The target is a nuclear transport factor 2 family protein from Parvularcula marina, or possibly one domain of it. Its binding site spans helices, strands and loops, and mixes aromatic side chains with polar and charged ones.

Target sequence: MPMFKSLFMSVATICAMPVDREADEEKIATIKSEVWPSLYRNQDVEGLGEFLAPSFVNLGPDGSAESREQSLAWVASHEWNPENFTYSIERFDWFSDDLVLVSGKGRSDRTDETGEPCRHEYFSSNLLRRTPETDLGWQALNSHVSGIGCEPEDRDH

The starting design is an 84-residue minibinder: DRRRDDDDEKSIDRRDLFRLARQVIREVRKDGGSDSDMRKAFRKFVAAANDYRKKNGTDDDLIDRLIRSVYRVLQKVSDGQDRI

In silico complex, binder last:
């Protein structure tokens, strides 16, 4: 059985390449700050459908819950174009080499009710699972959004 | 010296604000609506509301409530874009 052992060792070596947590986190940061926004901005239903796991749910700050299919329908019918959008990851909570909770803040420029610029900020978390079979190598299991606000320019005496 | 209103562009009045508010709501409720059109309608409304307040002050509670109501509707829709 040396050929089977050799083939297994070759596959095992490829599959057992050391987990590079820093590289994984850089890839996920790129997904959060560039790829996922582009999927929405371009209304890329197919790309978003590959990135969202079958069980995906988007939990909104108003208590809403959207399934994967409802999220795909939303992106098909709505423009997503927040001004100067950025996302910054604040923490990774790894549960295994293949499962991580990512938490951070999305930001965009808005105009408040008085016409003044304000920096809109929200908090979100996403459970991400490694999926070697997909183009990105990761899928989102959820998106949970909270802490929505615009910081008005104001100060007390 | 300066004359009445025949040389002035029409000043913003309450009917203009309600018309612009309805335009924001229309864009928000439109199926397949454009985020660009929605934001444009809101900025037009806010600019008109600011002009109204400069001329009439902040003693008009009805207009203040209108501004907050339109803002809340837009914020709810804009918050719907917080998905990542």
């Amino acid at each position: 059985m040396p050929m089977f052992k050799s083939l297994f060792m070759s596959v095992a070596t490829i599959c057992a390449m050391p987990v590079d947590r820093e590289a994984d986190e850089e890839k996920i940061a790129t997904i959060k700050s560039e790829v996922w926004p582009s999927l929405y901005r371009n209304q890329d239903v197919e790309g978003l459908g590959e990135f969202l796991a079958p069980s995906f749910v988007n939990l909104g700050p108003d208590g809403s819950a959207e399934s994967r299919e409802q999220s795909l329908a939303w992106v098909a019918s709505h423009e997503w174009n927040p001004e100067n959008f950025t996302y910054s990851i604040e923490r990774f909570d790894w549960f295994s080499d293949d499962l991580v909770l990512v938490s951070g803040k999305g930001r965009s420029d808005r105009t408040d009710e008085t016409g003044e610029p304000c920096r809109h900020e929200y908090f979100s978390s996403n459970l991400l699972r490694r999926t070697p079979e997909t183009d990105l190598g990761w899928q989102a299991l959820n998106s949970h959004v909270s802490g929505i606000g615009c910081e008005p320019e104001d100060r007390d005496h | 010296d300066r004359r009445r209103d025949d040389d002035d562009e029409k000043s913003i009045d309450r009917r203009d604000l309600f018309r612009l508010a309805r335009q924001v709501i229309r864009e928000v409720r439109k199926d397949g609506g454009s985020d660009s059109d929605m934001r444009k309608a809101f900025r037009k409304f806010v600019a008109a509301a600011n002009d109204y307040r400069k001329k009439n002050g902040t003693d008009d509670d009805l207009i203040d409530r209108l501004i907050r109501s339109v803002y809340r509707v837009l914020q709810k829709v804009s918050d719907g874009q917080d998905r990542i």

The binder's second and third helices meet target stretches E79 to E83 and R110 to T114, while its tail, residues 82 to 84, lies against target aromatics including Y40, W74 and Y122. Every structure and binding effect here is computed, not measured. Each variant mutates the binder and is compared with the baseline, the best design so far.

How does predicted binding respond to Q to E at position 75 and R to L at position 83?

Result: It decreases, and the model cannot place the binder reliably. The binder's R83 lies against target Y40 and W74 and forms a salt bridge with target E66, which leucine cannot do. Its Q75 only grazes target R110, so the arginine seems the likelier loss.

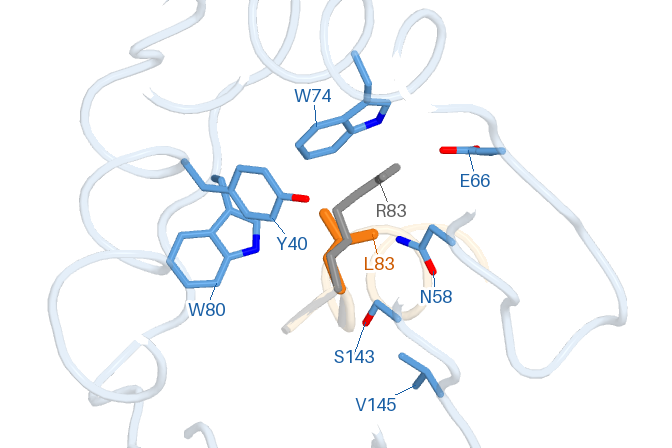
R to L at position 83 near target Y40, E66 and W74, with the old side chain gray, the new one orange and target residues blue. These views use one predicted model apiece and draw its polar contacts as dashes; the discussion ignores those that don't recur across predictions.

Are K to Y at position 76 and R to K at position 83 a predicted upgrade?

Result: No, a downgrade. The new lysine keeps the target E66 salt bridge and aromatic contacts, while the tyrosine finds no lasting partner. Arginine's flat tip may suit the rings better, but the contacts leave the cause unclear.

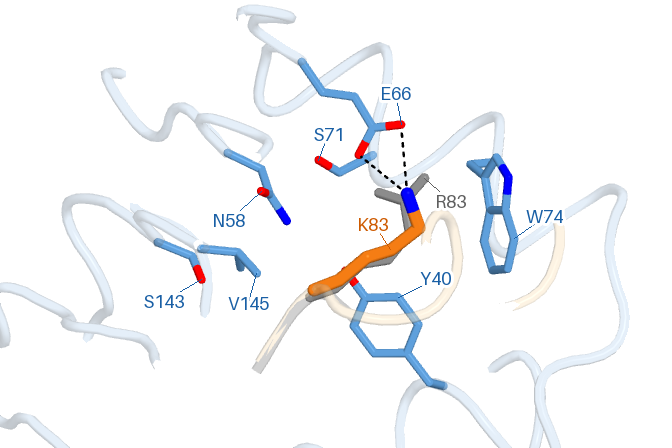
R to K at position 83, with target Y40, E66 and W74.

Do D to N at position 35 and Y to W at position 71 reduce predicted affinity?

Result: No, it seems to increase, and both mutations enter the baseline. In helix 2, position 35 trades target E79 for a hydrogen bond to target N81, plausibly helped by removing a negative charge near a glutamate. In helix 3, tryptophan keeps the contacts with target D112 and E113 and adds a hydrogen bond to the target T111 backbone.

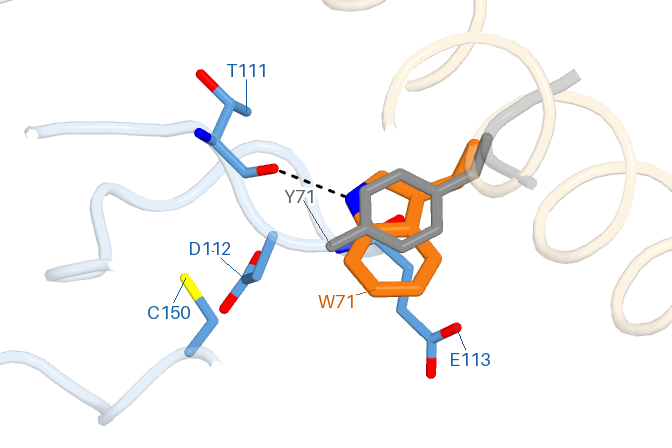
Y to W at position 71, with target T111, D112 and E113.

Are R to V at position 43 and D to P at position 79 expected to increase affinity?

Result: No, a large decrease is expected. Valine touches target G115, but proline gives up a salt bridge with target R110 and contact with target I148, meeting target P61 instead. Lacking a backbone NH, proline may also distort helix 3.

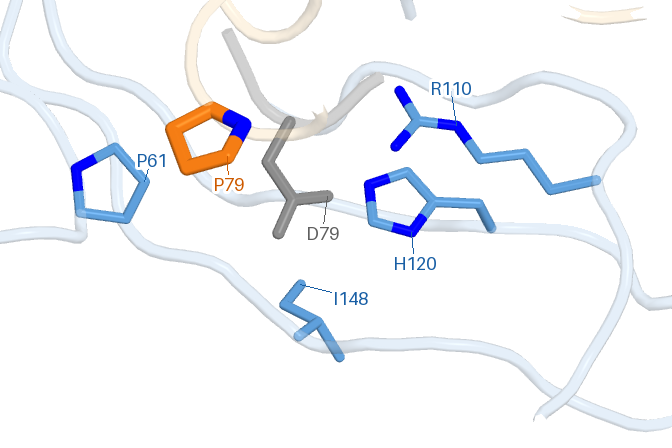
D to P at position 79, with target P61, R110 and I148.

What happens to predicted binding with W to F at position 71 and S to Q at position 78?

Result: It increases, and both mutations are carried forward. Phenylalanine still rests against target D112 and E113, so tryptophan's hydrogen bond looks dispensable. Glutamine keeps serine's contacts with target R110, and the binder's R43 settles against target T111. These small differences don't clearly explain the gain.

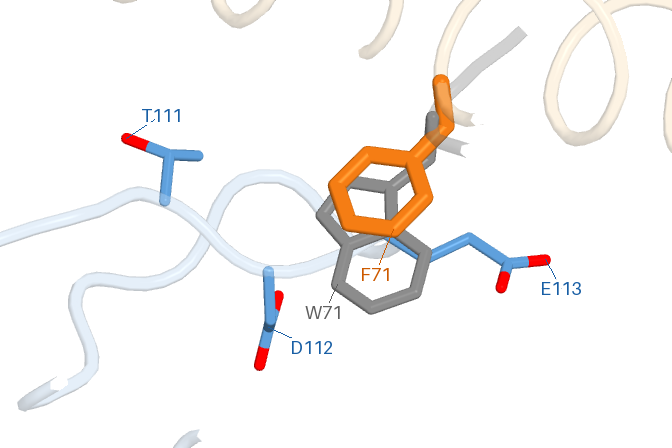
W to F at position 71, with target T111, D112 and E113.

Do S to H at position 36 and D to A at position 79 make a predicted upgrade?

Result: No, a downgrade. Position 36 loses its backbone hydrogen bond to target E83, and alanine cannot form the salt bridge with target R110. Either loss could contribute.

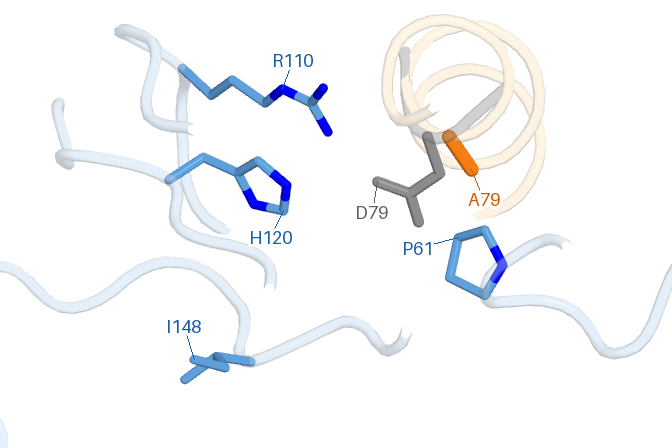
D to A at position 79, with target P61, R110 and I148.

Do F to T at position 71 and Q to L at position 81 lower predicted affinity?

Result: Yes, it seems to fall. Threonine touches target E113 but no longer D112. The binder's Q81 lies against target W74 and W80 and hydrogen-bonds to target E79 and N81; of these partners, leucine keeps only W80. Its side chain cannot replace the amide's hydrogen bonds.

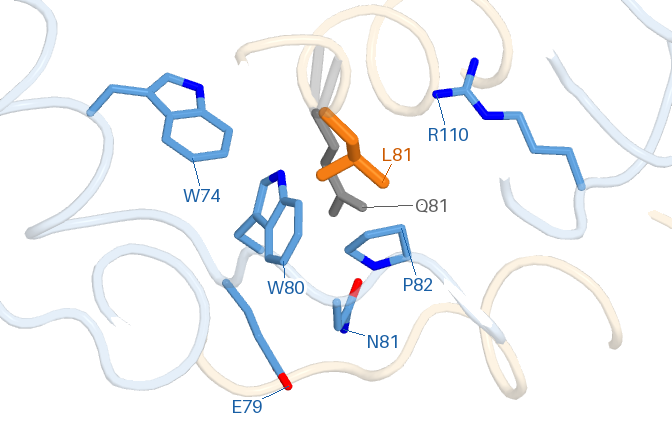
Q to L at position 81, with target W74, E79, W80 and N81.

Should we expect higher affinity from S to I at position 34 and N to G at position 35?

Result: No, a decrease is expected. Isoleucine gains contact with target N81, but glycine abandons asparagine's hydrogen bonds to that residue and has no steady partner. Its flexibility may also loosen helix 2.

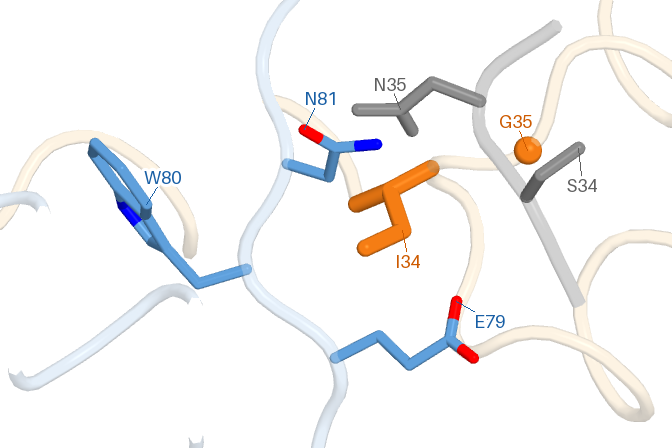
S to I at position 34 and N to G at position 35 near target E79 and N81, with the old binder overlaid on the new pose.

How is predicted binding affected by Q to E at position 78 and D to R at position 79?

Result: It is about unchanged, so the baseline stays. Position 79 loses its salt bridge with target R110 and only brushes target P61, but the new glutamate forms that bridge instead. This suggests the acid can sit at either position.

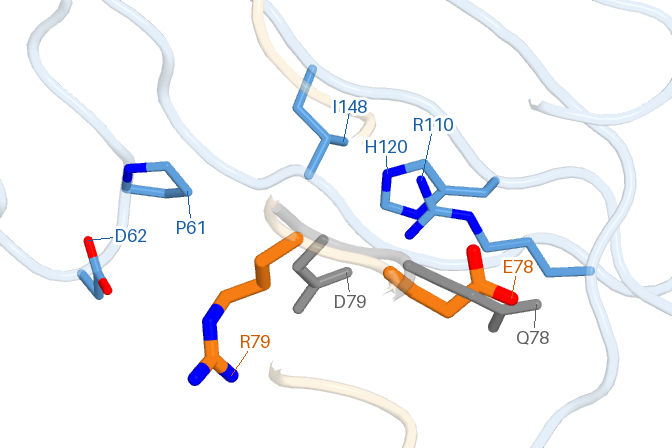
Q to E at position 78 and D to R at position 79, with target P61 and R110.

Are F to H at position 42 and G to V at position 80 an upgrade for predicted binding?

Result: No, a downgrade. In helix 2, phenylalanine spans target T111 and E113, while the smaller histidine keeps only T111. Valine gains contact with target W74, though its branched side chain may fit poorly where glycine sat.

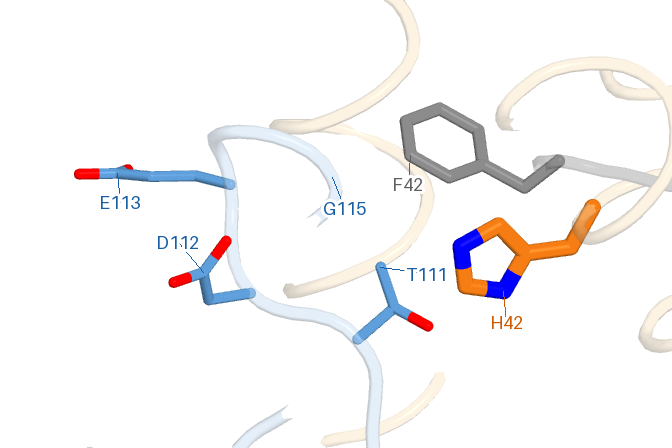
F to H at position 42, with target T111 and E113.

Do G to R at position 33 and D to W at position 82 weaken predicted affinity?

Result: Yes, sharply. Arginine swaps a backbone hydrogen bond to target N81 for a salt bridge with target E79. Tryptophan drops aspartate's bonds to target R110 and H120 and spreads across target P61, Y122, V145 and I148. Its bulk may be a problem, or the loop at position 33 may need glycine's flexibility.

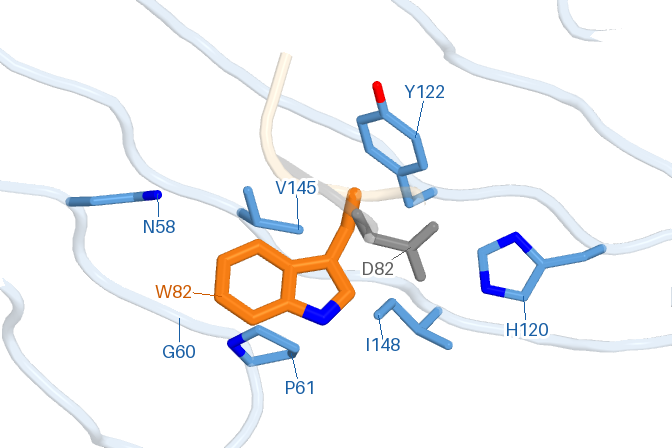
D to W at position 82, with target P61, H120, Y122, V145 and I148.

Are R to F at position 39 and R to V at position 68 expected to raise affinity?

Result: No, a large drop is expected, with no reliable binding arrangement found. The baseline's arginines form salt bridges with target E83 and E113, respectively, and R39 also hydrogen-bonds to target R110 and T111. Hydrophobic replacements may be a poor match for this polar surface.

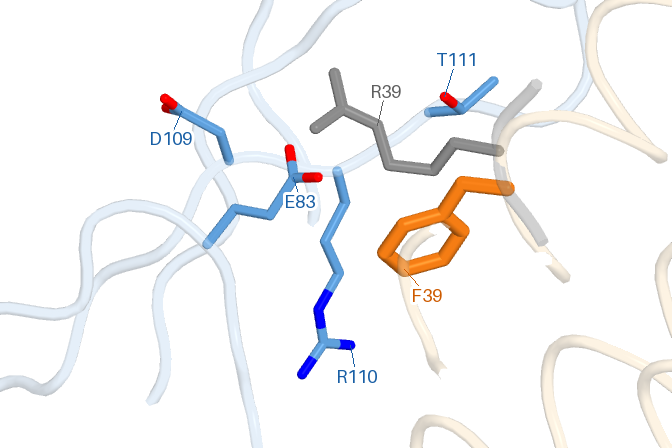
R to F at position 39, with target E83, D109, R110 and T111.

Which way does predicted binding go with F to L at position 71 and Q to E at position 81?

Result: It decreases. The binder shifts, and leucine leaves target D112 for T114 and G115 while keeping E113. Glutamate loses target W74 and the hydrogen bond to the target E79 backbone. Unlike glutamine, its charged side chain cannot donate hydrogen bonds, which may matter here.

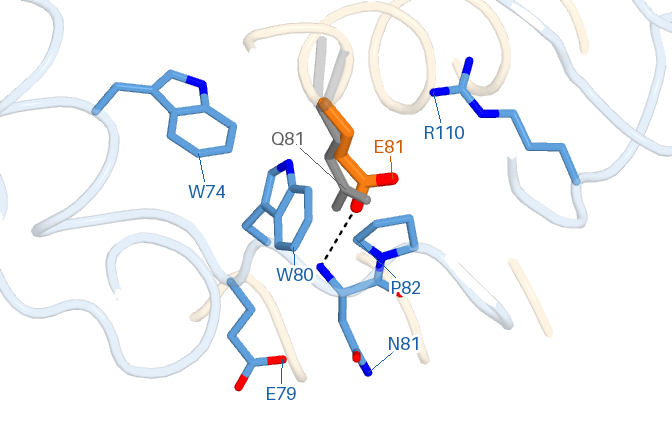
Q to E at position 81, with target W74, E79, W80 and N81.

Are V to N at position 46 and D to K at position 82 a predicted step up?

Result: No, a large step down. Asparagine gains a hydrogen bond to the target G115 backbone, but the binder shifts. Lysine leaves target R110 and H120 for Y40, W74 and E66, the usual partners of the binder's R83. Repulsion from target R110 may drive the move.

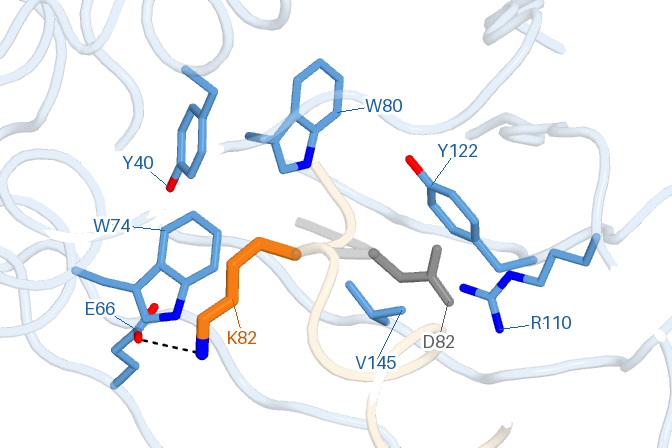
D to K at position 82, with target Y40, E66, W74 and R110.

Do S to M at position 34 and F to L at position 42 reduce predicted affinity?

Result: Yes, it seems to fall steeply. Methionine reaches target R110, while the binder's N35 loses its hold on target N81. Leucine keeps target T111 but trades E113 for G115. As with histidine at position 42, losing that target E113 contact may be costly.

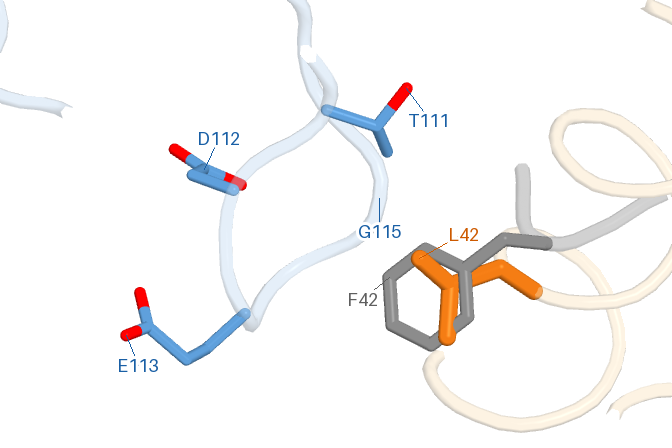
F to L at position 42, with target T111, E113 and G115.

Is an affinity gain expected from N to Y at position 35 and F to Y at position 71?

Result: No, little change is expected, and the baseline stays. Position 71 keeps a ring against target D112 and E113. Position 35 still touches target N81 but loses its hydrogen bonds there. New ones from binder positions 34 to 36 to target E79 may compensate.

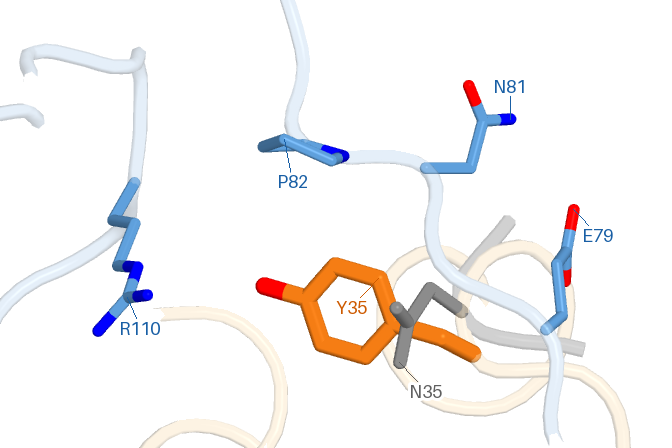
N to Y at position 35 near target E79 and N81, with the old binder overlaid on the new pose.

What is the predicted effect on binding of R to N at position 39 and F to Y at position 42?

Result: Binding increases, and both mutations join the baseline. Tyrosine keeps the ring against target T111 and E113 and adds a hydrogen bond to the E113 backbone, plausibly through its hydroxyl. Asparagine gives up the target E83 salt bridge and rests against target T111, which now hydrogen-bonds to the binder's R43. That bridge appears expendable, though neither mutation can be credited alone.

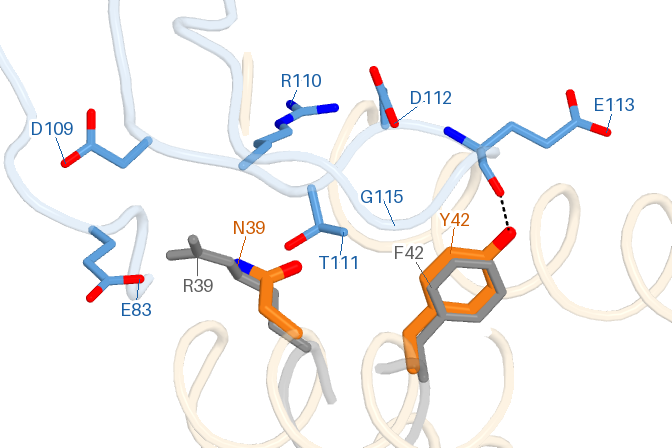
R to N at position 39 and F to Y at position 42, with target E83, T111 and E113.

Do R to K at position 68 and D to L at position 82 amount to a predicted upgrade?

Result: No, a sideways move, so neither is kept. Position 68 only skims target E113 either way. Leucine gives up the target R110 salt bridge and lies against target H120, Y122 and V145. Modest hydrophobic contact can apparently stand in for the charge.

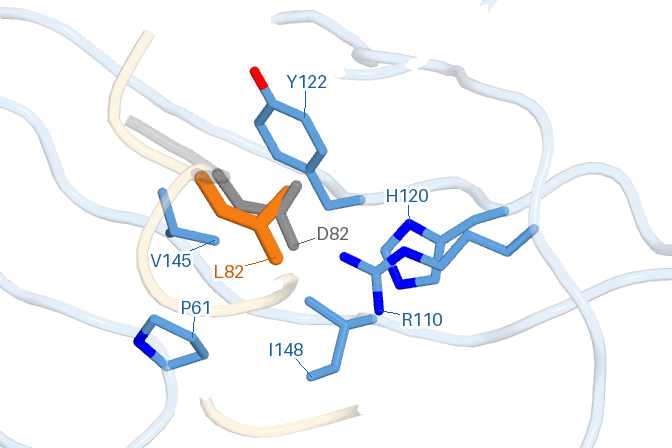
D to L at position 82, with target R110, H120, Y122 and V145.

The best design overall is the variant that introduces N39 and Y42, and it also carries N35, F71 and Q78. It is predicted to bind far better than the start, with a confidently modelled interface.

Final sequence: DRRRDDDDEKSIDRRDLFRLARQVIREVRKDGGSNSDMNKAYRKFVAAANDYRKKNGTDDDLIDRLIRSVFRVLQKVQDGQDRI

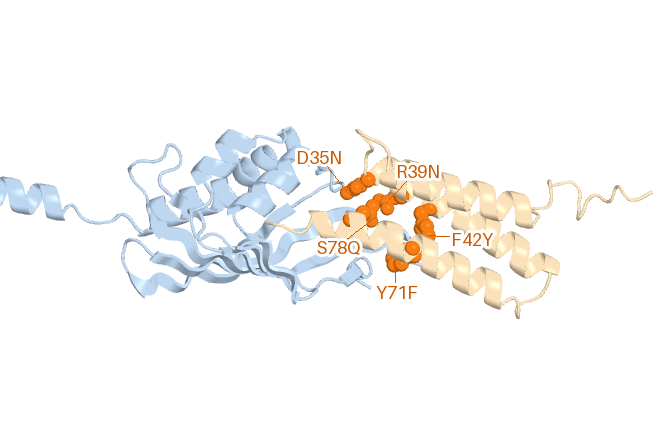
The final complex, with the target pale blue, the binder pale orange and side chains that differ from the start as orange spheres.

What does this target want? Along target T111 to E113, the predictions favor aromatic rings at binder positions 42 and 71, with tyrosine and phenylalanine, respectively, in the best design. They also favor an acid at position 78 or 79 facing target R110, glutamine at 81 beside target W74 and W80, and arginine at 83 reaching target E66. Asparagine suits positions 35 and 39, and position 82 accepts aspartate or leucine. The binder's I84, never mutated, nestles among target W36, Y40 and W80.

The predictions argue against smaller side chains at binder positions 42 and 71, glycine at 35, phenylalanine at 39, proline at 79, and tryptophan or lysine at 82. Because every variant changes two positions, these preferences remain inferences from pairs.